The site to be bound here sets greasy and polar chemistry side by side. Leucines and tryptophans on the target's helices offer hydrophobic contact, but serines sit among them, positive charges lie nearby, and a neighbouring loop presents a methionine beside a glutamine. A binder has to cover the hydrophobic surface without leaving the polar groups poorly matched. The target is a DUF4327 family protein from Oscillatoriales, and the binder is an 83-residue minibinder. Every structure and every binding outcome described here is computed, not measured in a laboratory.

Target sequence: MIPTVTHPMVKLQRQVRSLVDSKIIKTTDRIWKISLLYGEEWAHWKQELLEFGFTMQDTIGDLLAVEAWDEE

Starting binder sequence: SLKKEIKRLEKLRDKLLKEAQKMFKNKVREIMKQLGVSSPSEKTMKEILKRAFKELEKPLKEYLKAFDKIDKAIKKLAKELNS

Two binder helices form the starting interface. On helix 1, Q21 and F24 cover the target's L36, with F24 also on L37, while D14 forms a salt bridge with the target's K46 and R13 sits close to that same positive charge. On helix 2, K46, L49, K50 and F53 meet the stretch from S22 to I25 as well as L37, L60, L64 and F67 gather around W32, and D71 hydrogen-bonds to Q57. This design is the first parent.

The first variant carries K46R on helix 2. Predicted binding affinity following K46R turns out unchanged. The parent's K46 hydrogen-bonds to the target's S22 and lies against S22 and I24; R46 keeps the packing but loses the hydrogen bond. Both side chains are long and positively charged, which probably explains the similar result. The parent stays as it is.

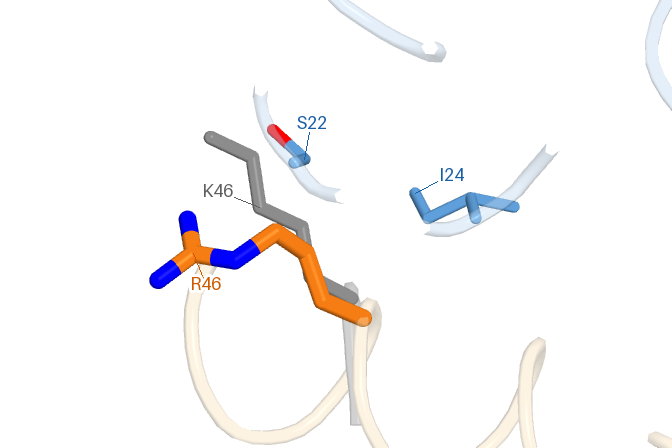
K46R on the binder, with the old side chain in gray, the new one in orange and the target's S22 and I24 in blue. Only one of the repeated predictions is pictured each time, with dashes for its possible hydrogen bonds; some don't hold up in repeat predictions, and the text doesn't count them.

The next variant is L17S, on helix 1. If the binder is given L17S, it will likely bind the target no differently. In this parent L17 makes only marginal contact with the target's W32, S35, W42 and M56, and S17 keeps only a slight contact with S35. Q21 also loses its hydrogen bond to the backbone of S35. With so little contact at position 17 to begin with, the small change is perhaps unsurprising. The mutation is not carried forward.

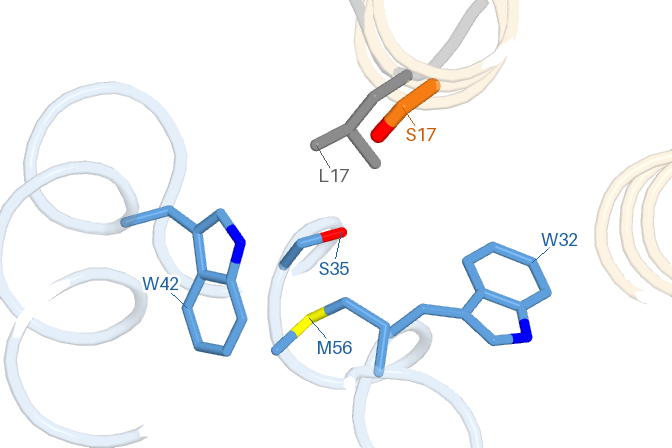
L17S on the binder, shown with the target's W32, S35, W42 and M56.

On helix 2, L64A replaces a large hydrophobic side chain with a small one. Put simply, L64A is predicted to make this binder stick to the target more tightly. L64 lies against the target's R30 and W32, whereas A64 only grazes W32. Elsewhere, L17 now packs against W32, K46 gains a hydrogen bond to S18, and Q21 bonds to S35 itself instead of its backbone; D71 loses its hydrogen bond to Q57. The smaller side chain may leave room for these rearrangements. L64A enters the parent.

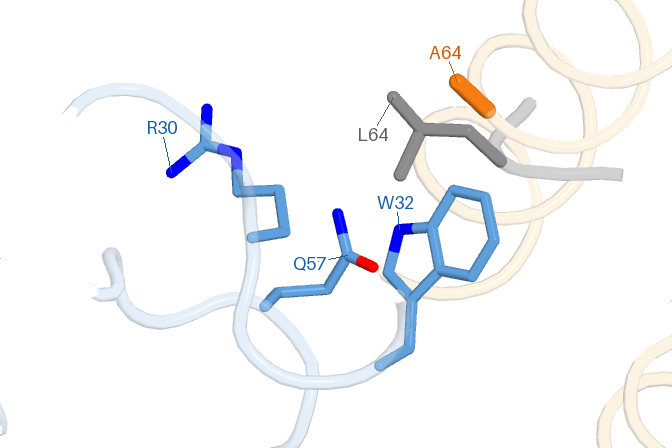
L64A on the binder, shown with the target's R30, W32 and Q57.

R13Y changes helix 1 where the parent's arginine has no lasting contact with the target. The interface with the target after R13Y is plausibly more stable, by prediction. Y13 covers M56 and Q57 and hydrogen-bonds to Q57. Contact with W32 also passes from L60 to A64. Tyrosine's aromatic ring and polar hydroxyl plausibly suit this mixed pair of loop residues. R13Y joins L64A in the parent.

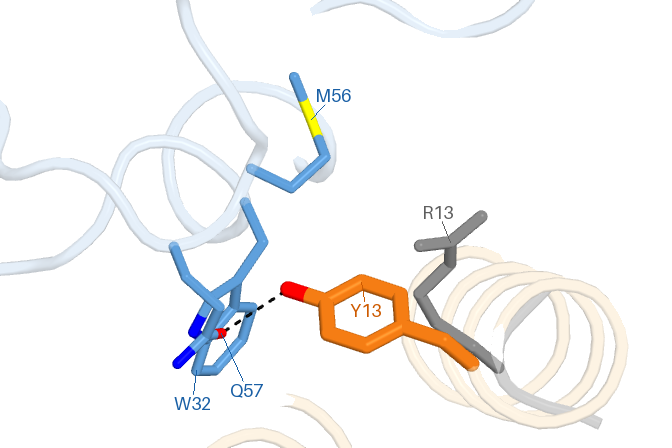
R13Y on the binder, shown with the target's W32, M56 and Q57.

The next variant combines Y13N, D14A, Q21W and K46R. Together, these mutations may render the binder, relative to the parent, far less potent at binding the target, according to the model. N13 loses all of Y13's contacts with M56 and Q57, and A14 cannot form the salt bridge to the target's K46. W21 covers L36 and G39 but gives up the hydrogen bond to S35. R46 keeps I24 while losing S18 and S22; L49 gains I24. The lost polar and charged contacts may contribute, but the combination does not show which mutation matters most. The parent is retained.

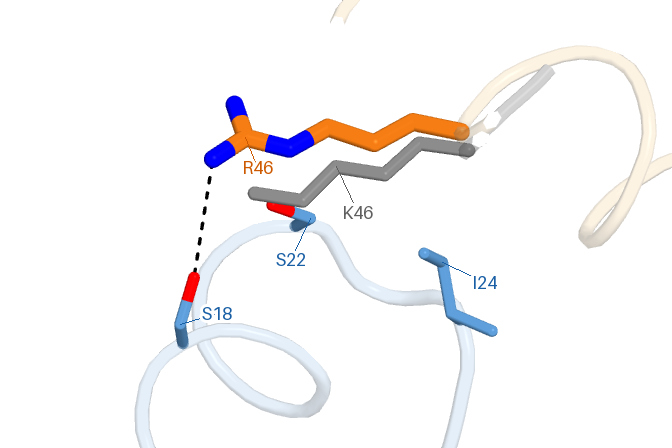
K46R from the four-mutation variant, shown with the target's S18, S22 and I24.

Another combination brings Y13M, Q21P, K46S and L49M. Predicted binding affinity following these four mutations turns out far lower. M13 has no lasting target contact, P21 keeps L36 but not the S35 hydrogen bond, and S46 keeps I24 but loses S18 and S22. M49 holds L37 and adds I24. L17 moves from W32 to the target's K46, D68 loses its hydrogen bond to Q57, and K50 gains K23. Proline generally disrupts helices, so Q21P may contribute, though its share cannot be separated. None of the four is kept.

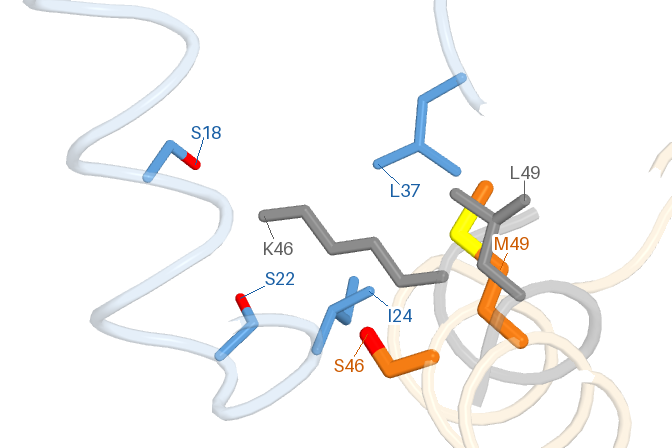
K46S and L49M on the binder, shown with the target's S18, S22, I24 and L37.

F24Y adds a hydroxyl to an aromatic residue on helix 1. If the binder is given F24Y, it will likely bind the target no differently. Y24 covers L36 and L37 just as F24 does, and L49 gains contact with I24. The retained aromatic ring probably accounts for the tolerance. The parent keeps F24.

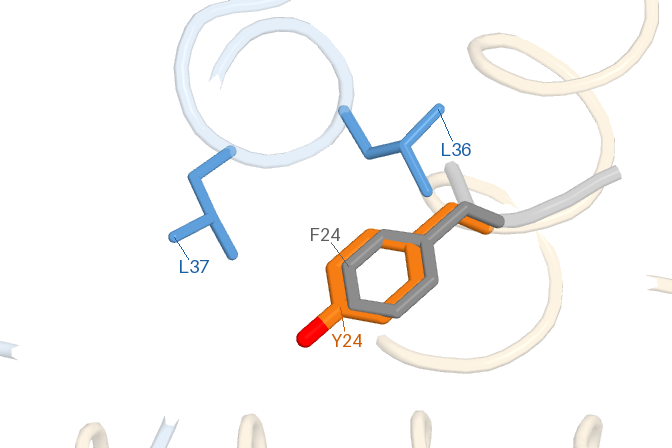
F24Y on the binder, shown with the target's L36 and L37.

D71L places a hydrophobic side chain near the end of the helix 2 interface. Put simply, D71L is predicted to make this binder stick to the target far less tightly. Yet L71 still lies against Q57, as D71 does, and L60 even gains W32. The listed contacts therefore do not explain the size of the loss; a poor match between leucine and polar Q57 is one possible factor. D71 remains.

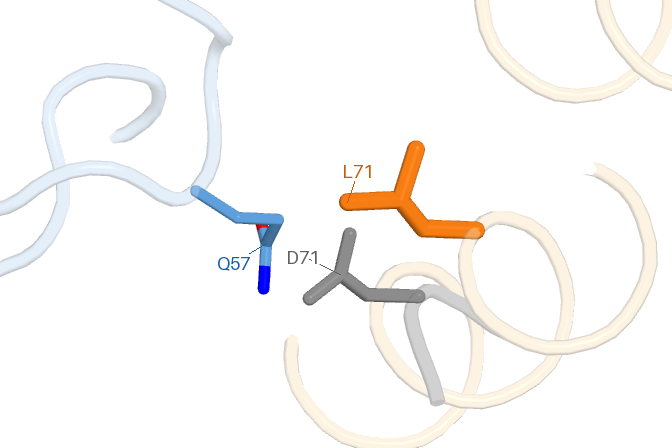
D71L on the binder, shown with the target's Q57.

D71H tests the same position with a polar aromatic ring. The interface with the target after D71H is plausibly as stable as before, by prediction. H71 keeps the contact with Q57. Since histidine lacks aspartate's negative charge, polarity may matter more here than that charge. The parent is unchanged.

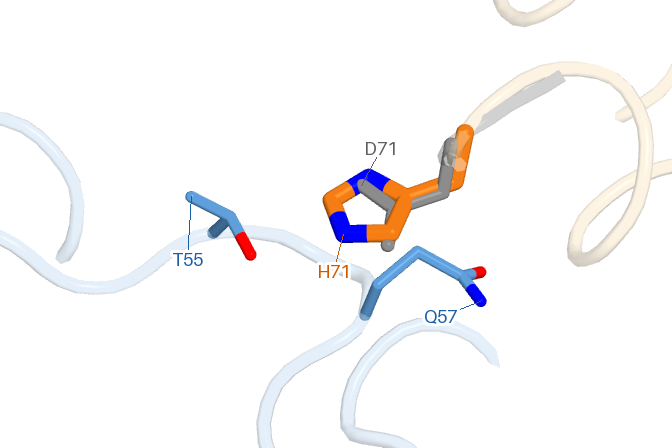
D71H on the binder, shown with the target's T55 and Q57.

The next variant joins L17V, A20W, F24Y and D71T. Together, they may render the binder, relative to the parent, far less potent at binding the target, according to the model. The whole binding pose shifts. V17 leaves W32 for S35 and W42, W20 covers L36 and hydrogen-bonds to its backbone, and Y24 keeps only L37. T71 hydrogen-bonds to Q57 and touches W32 and M56, while Y13 trades M56 and Q57 for W32 and S35. E10 gains a salt bridge with the target's K46. The bulk of A20W may help force the shift, but this variant cannot isolate it. The parent stands.

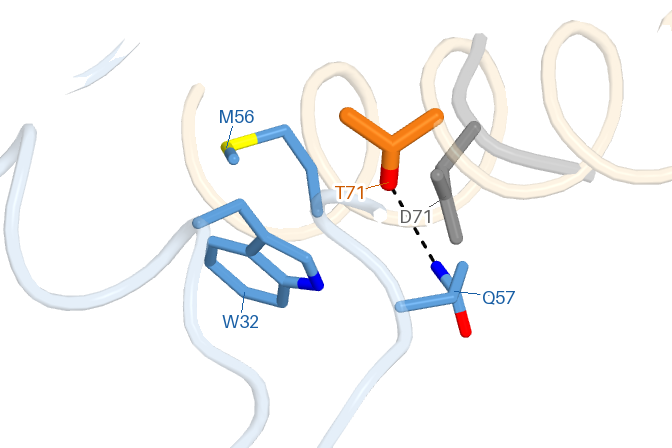
D71T on the binder, with the old binder laid onto the new pose and the target's W32, M56 and Q57 drawn.

L49A trims a hydrophobic side chain on helix 2. Predicted binding affinity following L49A turns out unchanged. L49 rests against L37; A49 makes only faint contact with I24 and L37, while L17 gains M56. The contact lost is small, which may be why the change is tolerated. L49 stays in the parent.

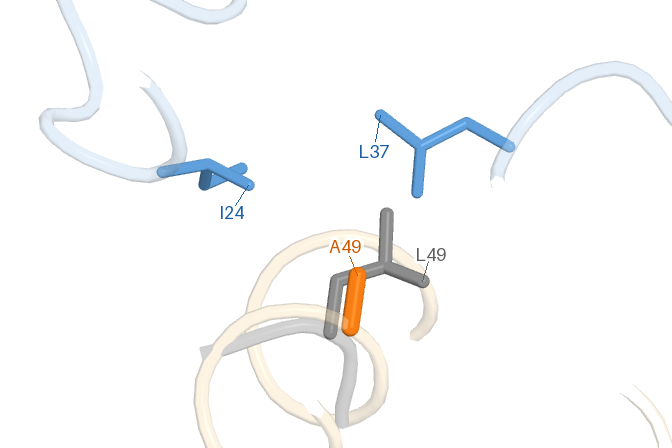
L49A on the binder, shown with the target's I24 and L37.

F24P puts proline into helix 1. If the binder is given F24P, it will likely bind the target worse. P24 still touches L36 but loses L37. On helix 2, K46 loses its hydrogen bond to S22, and K50 loses both its bond to the backbone of S22 and its contact with I24; L49 gains I24. Loss of the aromatic ring and proline's poor fit within a helix are likely contributors. F24 is retained.

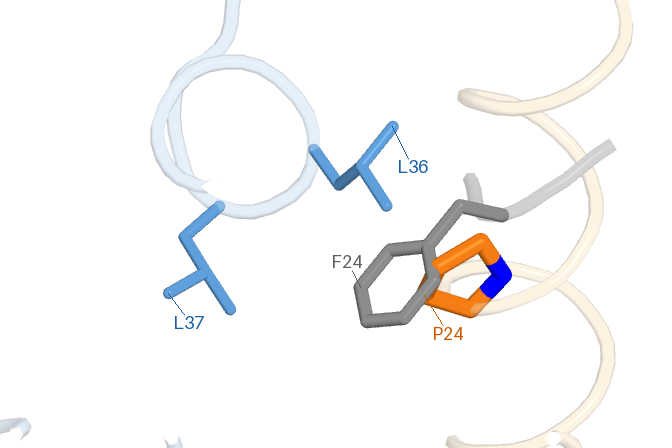
F24P on the binder, shown with the target's L36 and L37.

Q21K, L49I, K50S and L60F are then combined. Put simply, the set is predicted to make this binder stick to the target just as before. K21 exchanges a hydrogen bond to S35 for packing against it and keeps L36; I49 keeps L37, and F60 keeps L36. S50 retains I24 but loses the bond to the backbone of S22. K46 also loses S22, F53 loses L36, and A64 loses W32. The largely preserved hydrophobic contacts may offset these losses, though opposing effects could be hidden within the set. The parent is not replaced.

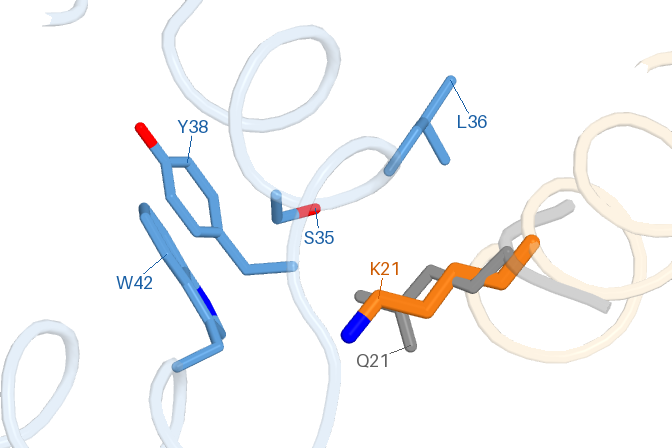
Q21K on the binder, shown with the target's S35, L36, Y38 and W42.

Next come Y13E, L17I, F24Y and F67Y. The interface with the target after these mutations is plausibly far less stable, by prediction. E13 forms a salt bridge with the target's K46 but abandons M56 and Q57. I17 leaves W32 for W42 and K46, Y24 holds L36 and L37, and Y67 adds M56 to W32. Q21 now bonds to the backbones of S35 and G39, K46 loses S18, K50 loses the backbone of S22, and L49 gains I24. The new charge pairing may not compensate for the lost contacts at positions 13 and 17, but no single cause is isolated. All four are set aside.

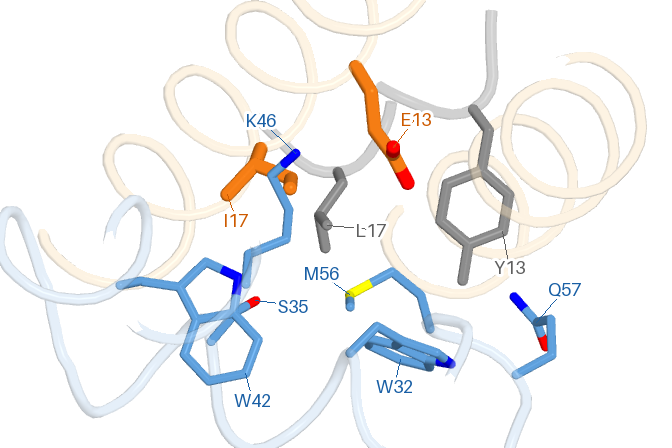
L17I and Y13E on the binder, shown with the target's W32, S35, W42, K46, M56 and Q57.

Q21M is tried alone. It may render the binder, relative to the parent, equally potent at binding the target, according to the model. M21 loses the hydrogen bond to S35 but covers S35, L36 and G39. The added hydrophobic contact plausibly balances the lost polar one. Q21 remains in the parent.

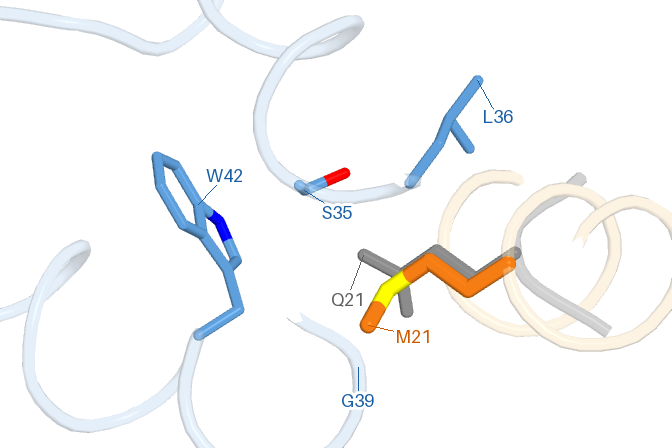
Q21M on the binder, shown with the target's S35, L36, G39 and W42.

L17H returns to position 17, where the parent's leucine now lies against W32. Predicted binding affinity following L17H turns out lower. H17 hydrogen-bonds to S35 but loses W32, and Q21 loses its own bond to S35. L60 gains W32. Replacing a hydrophobic contact with a polar one probably suits this spot less well. L17 is kept.

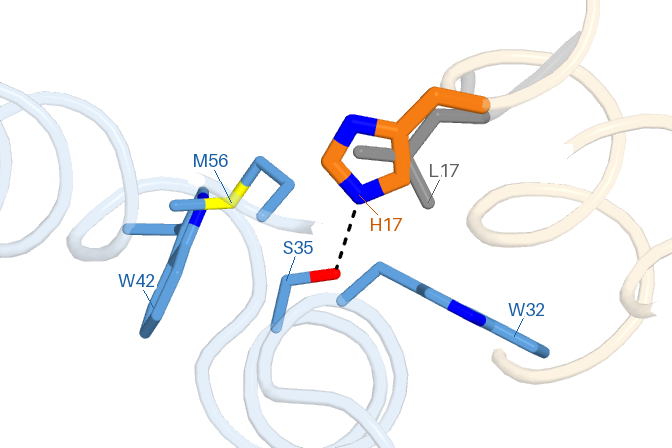
L17H on the binder, shown with the target's W32, S35, W42 and M56.

The next variant combines K11R, K46M, L49Q and F53M. If the binder is given all four, it will likely bind the target better. R11, like K11, has no lasting target contact. M46 gives up S18 and S22 but keeps I24; Q49 keeps L37 and adds a hydrogen bond to its backbone. M53 retains K33, L36 and L37 while losing I24 and I25, and L60 gains W32. Q49's added polar contact may help, but the gain belongs to the set. All four enter the parent.

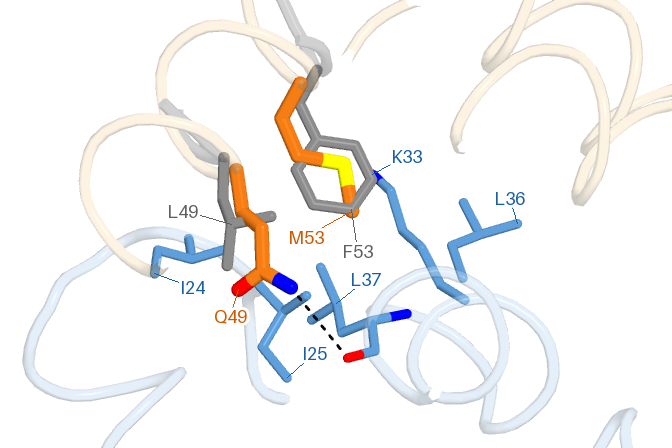
F53M and L49Q on the binder, shown with the target's I24, I25, K33, L36 and L37.

F24W, M53E, F67V and D71Y are introduced together. Put simply, this set is predicted to make the binder stick to the target far less tightly. W24 keeps L36 and L37, V67 keeps W32, and Y71 adds T55 to Q57. E53 forms a salt bridge with K33 but loses L36 and L37. Q49 loses its bond to the backbone of L37 while gaining I24, and K50 loses both I24 and the backbone of S22. Placing a charge where M53 covers leucines may be costly, although the other mutations could also contribute. The parent is unchanged.

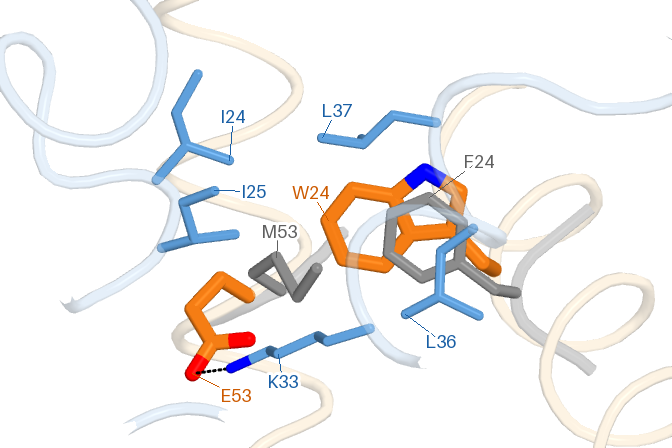
M53E and F24W on the binder, shown with the target's I24, I25, K33, L36 and L37.

The overall best design is therefore the parent carrying K11R, R13Y, K46M, L49Q, F53M and L64A, with predicted binding far better than that of the starting binder.

Best binder sequence: SLKKEIKRLERLYDKLLKEAQKMFKNKVREIMKQLGVSSPSEKTMMEIQKRAMKELEKPLKEYAKAFDKIDKAIKKLAKELNS

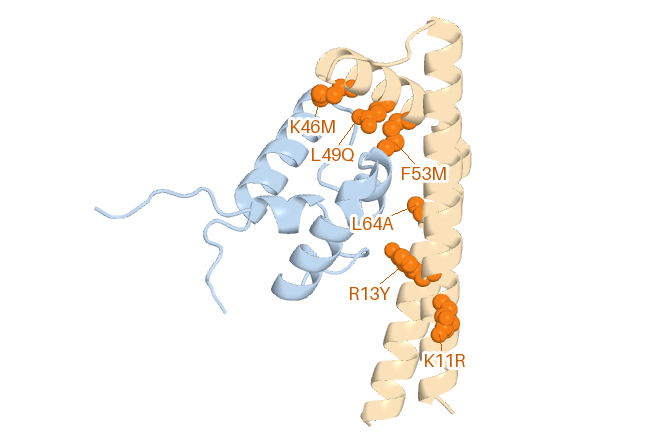
The whole complex, with the target in pale blue, the binder in pale orange and the side chains that differ from the start as orange spheres.

The predictions favor a binder that matches this target's surface patch by patch. Around W32, they favor leucine at 17 once it makes contact, and alanine over leucine at 64; L60 and F67 complete the cover. At M56 and Q57, Y13 is the clearest gain, while asparagine, methionine and glutamate there appear only in losing combinations. Position 71 faces Q57 and accepts aspartate or histidine, but not leucine.

Over L36 and L37, position 24 suits phenylalanine or tyrosine, and proline is best avoided. Position 53 appears to favor a hydrophobic side chain, though the evidence against glutamate comes from a combination. Position 21 is more forgiving: glutamine and methionine perform alike, and lysine is tolerated within a neutral set. Position 49 tolerates alanine, while its glutamine belongs to a winning set. Near I24, methionine at 46 comes from that same set, so its own value remains unsettled, and K50 adds a bond to the backbone of S22 that may not be essential. Overall, the advice is to keep hydrophobic cover on W32, L36 and L37, place polar groups where Q57 can meet them, and be wary of gaining a polar or charged contact at the expense of that cover.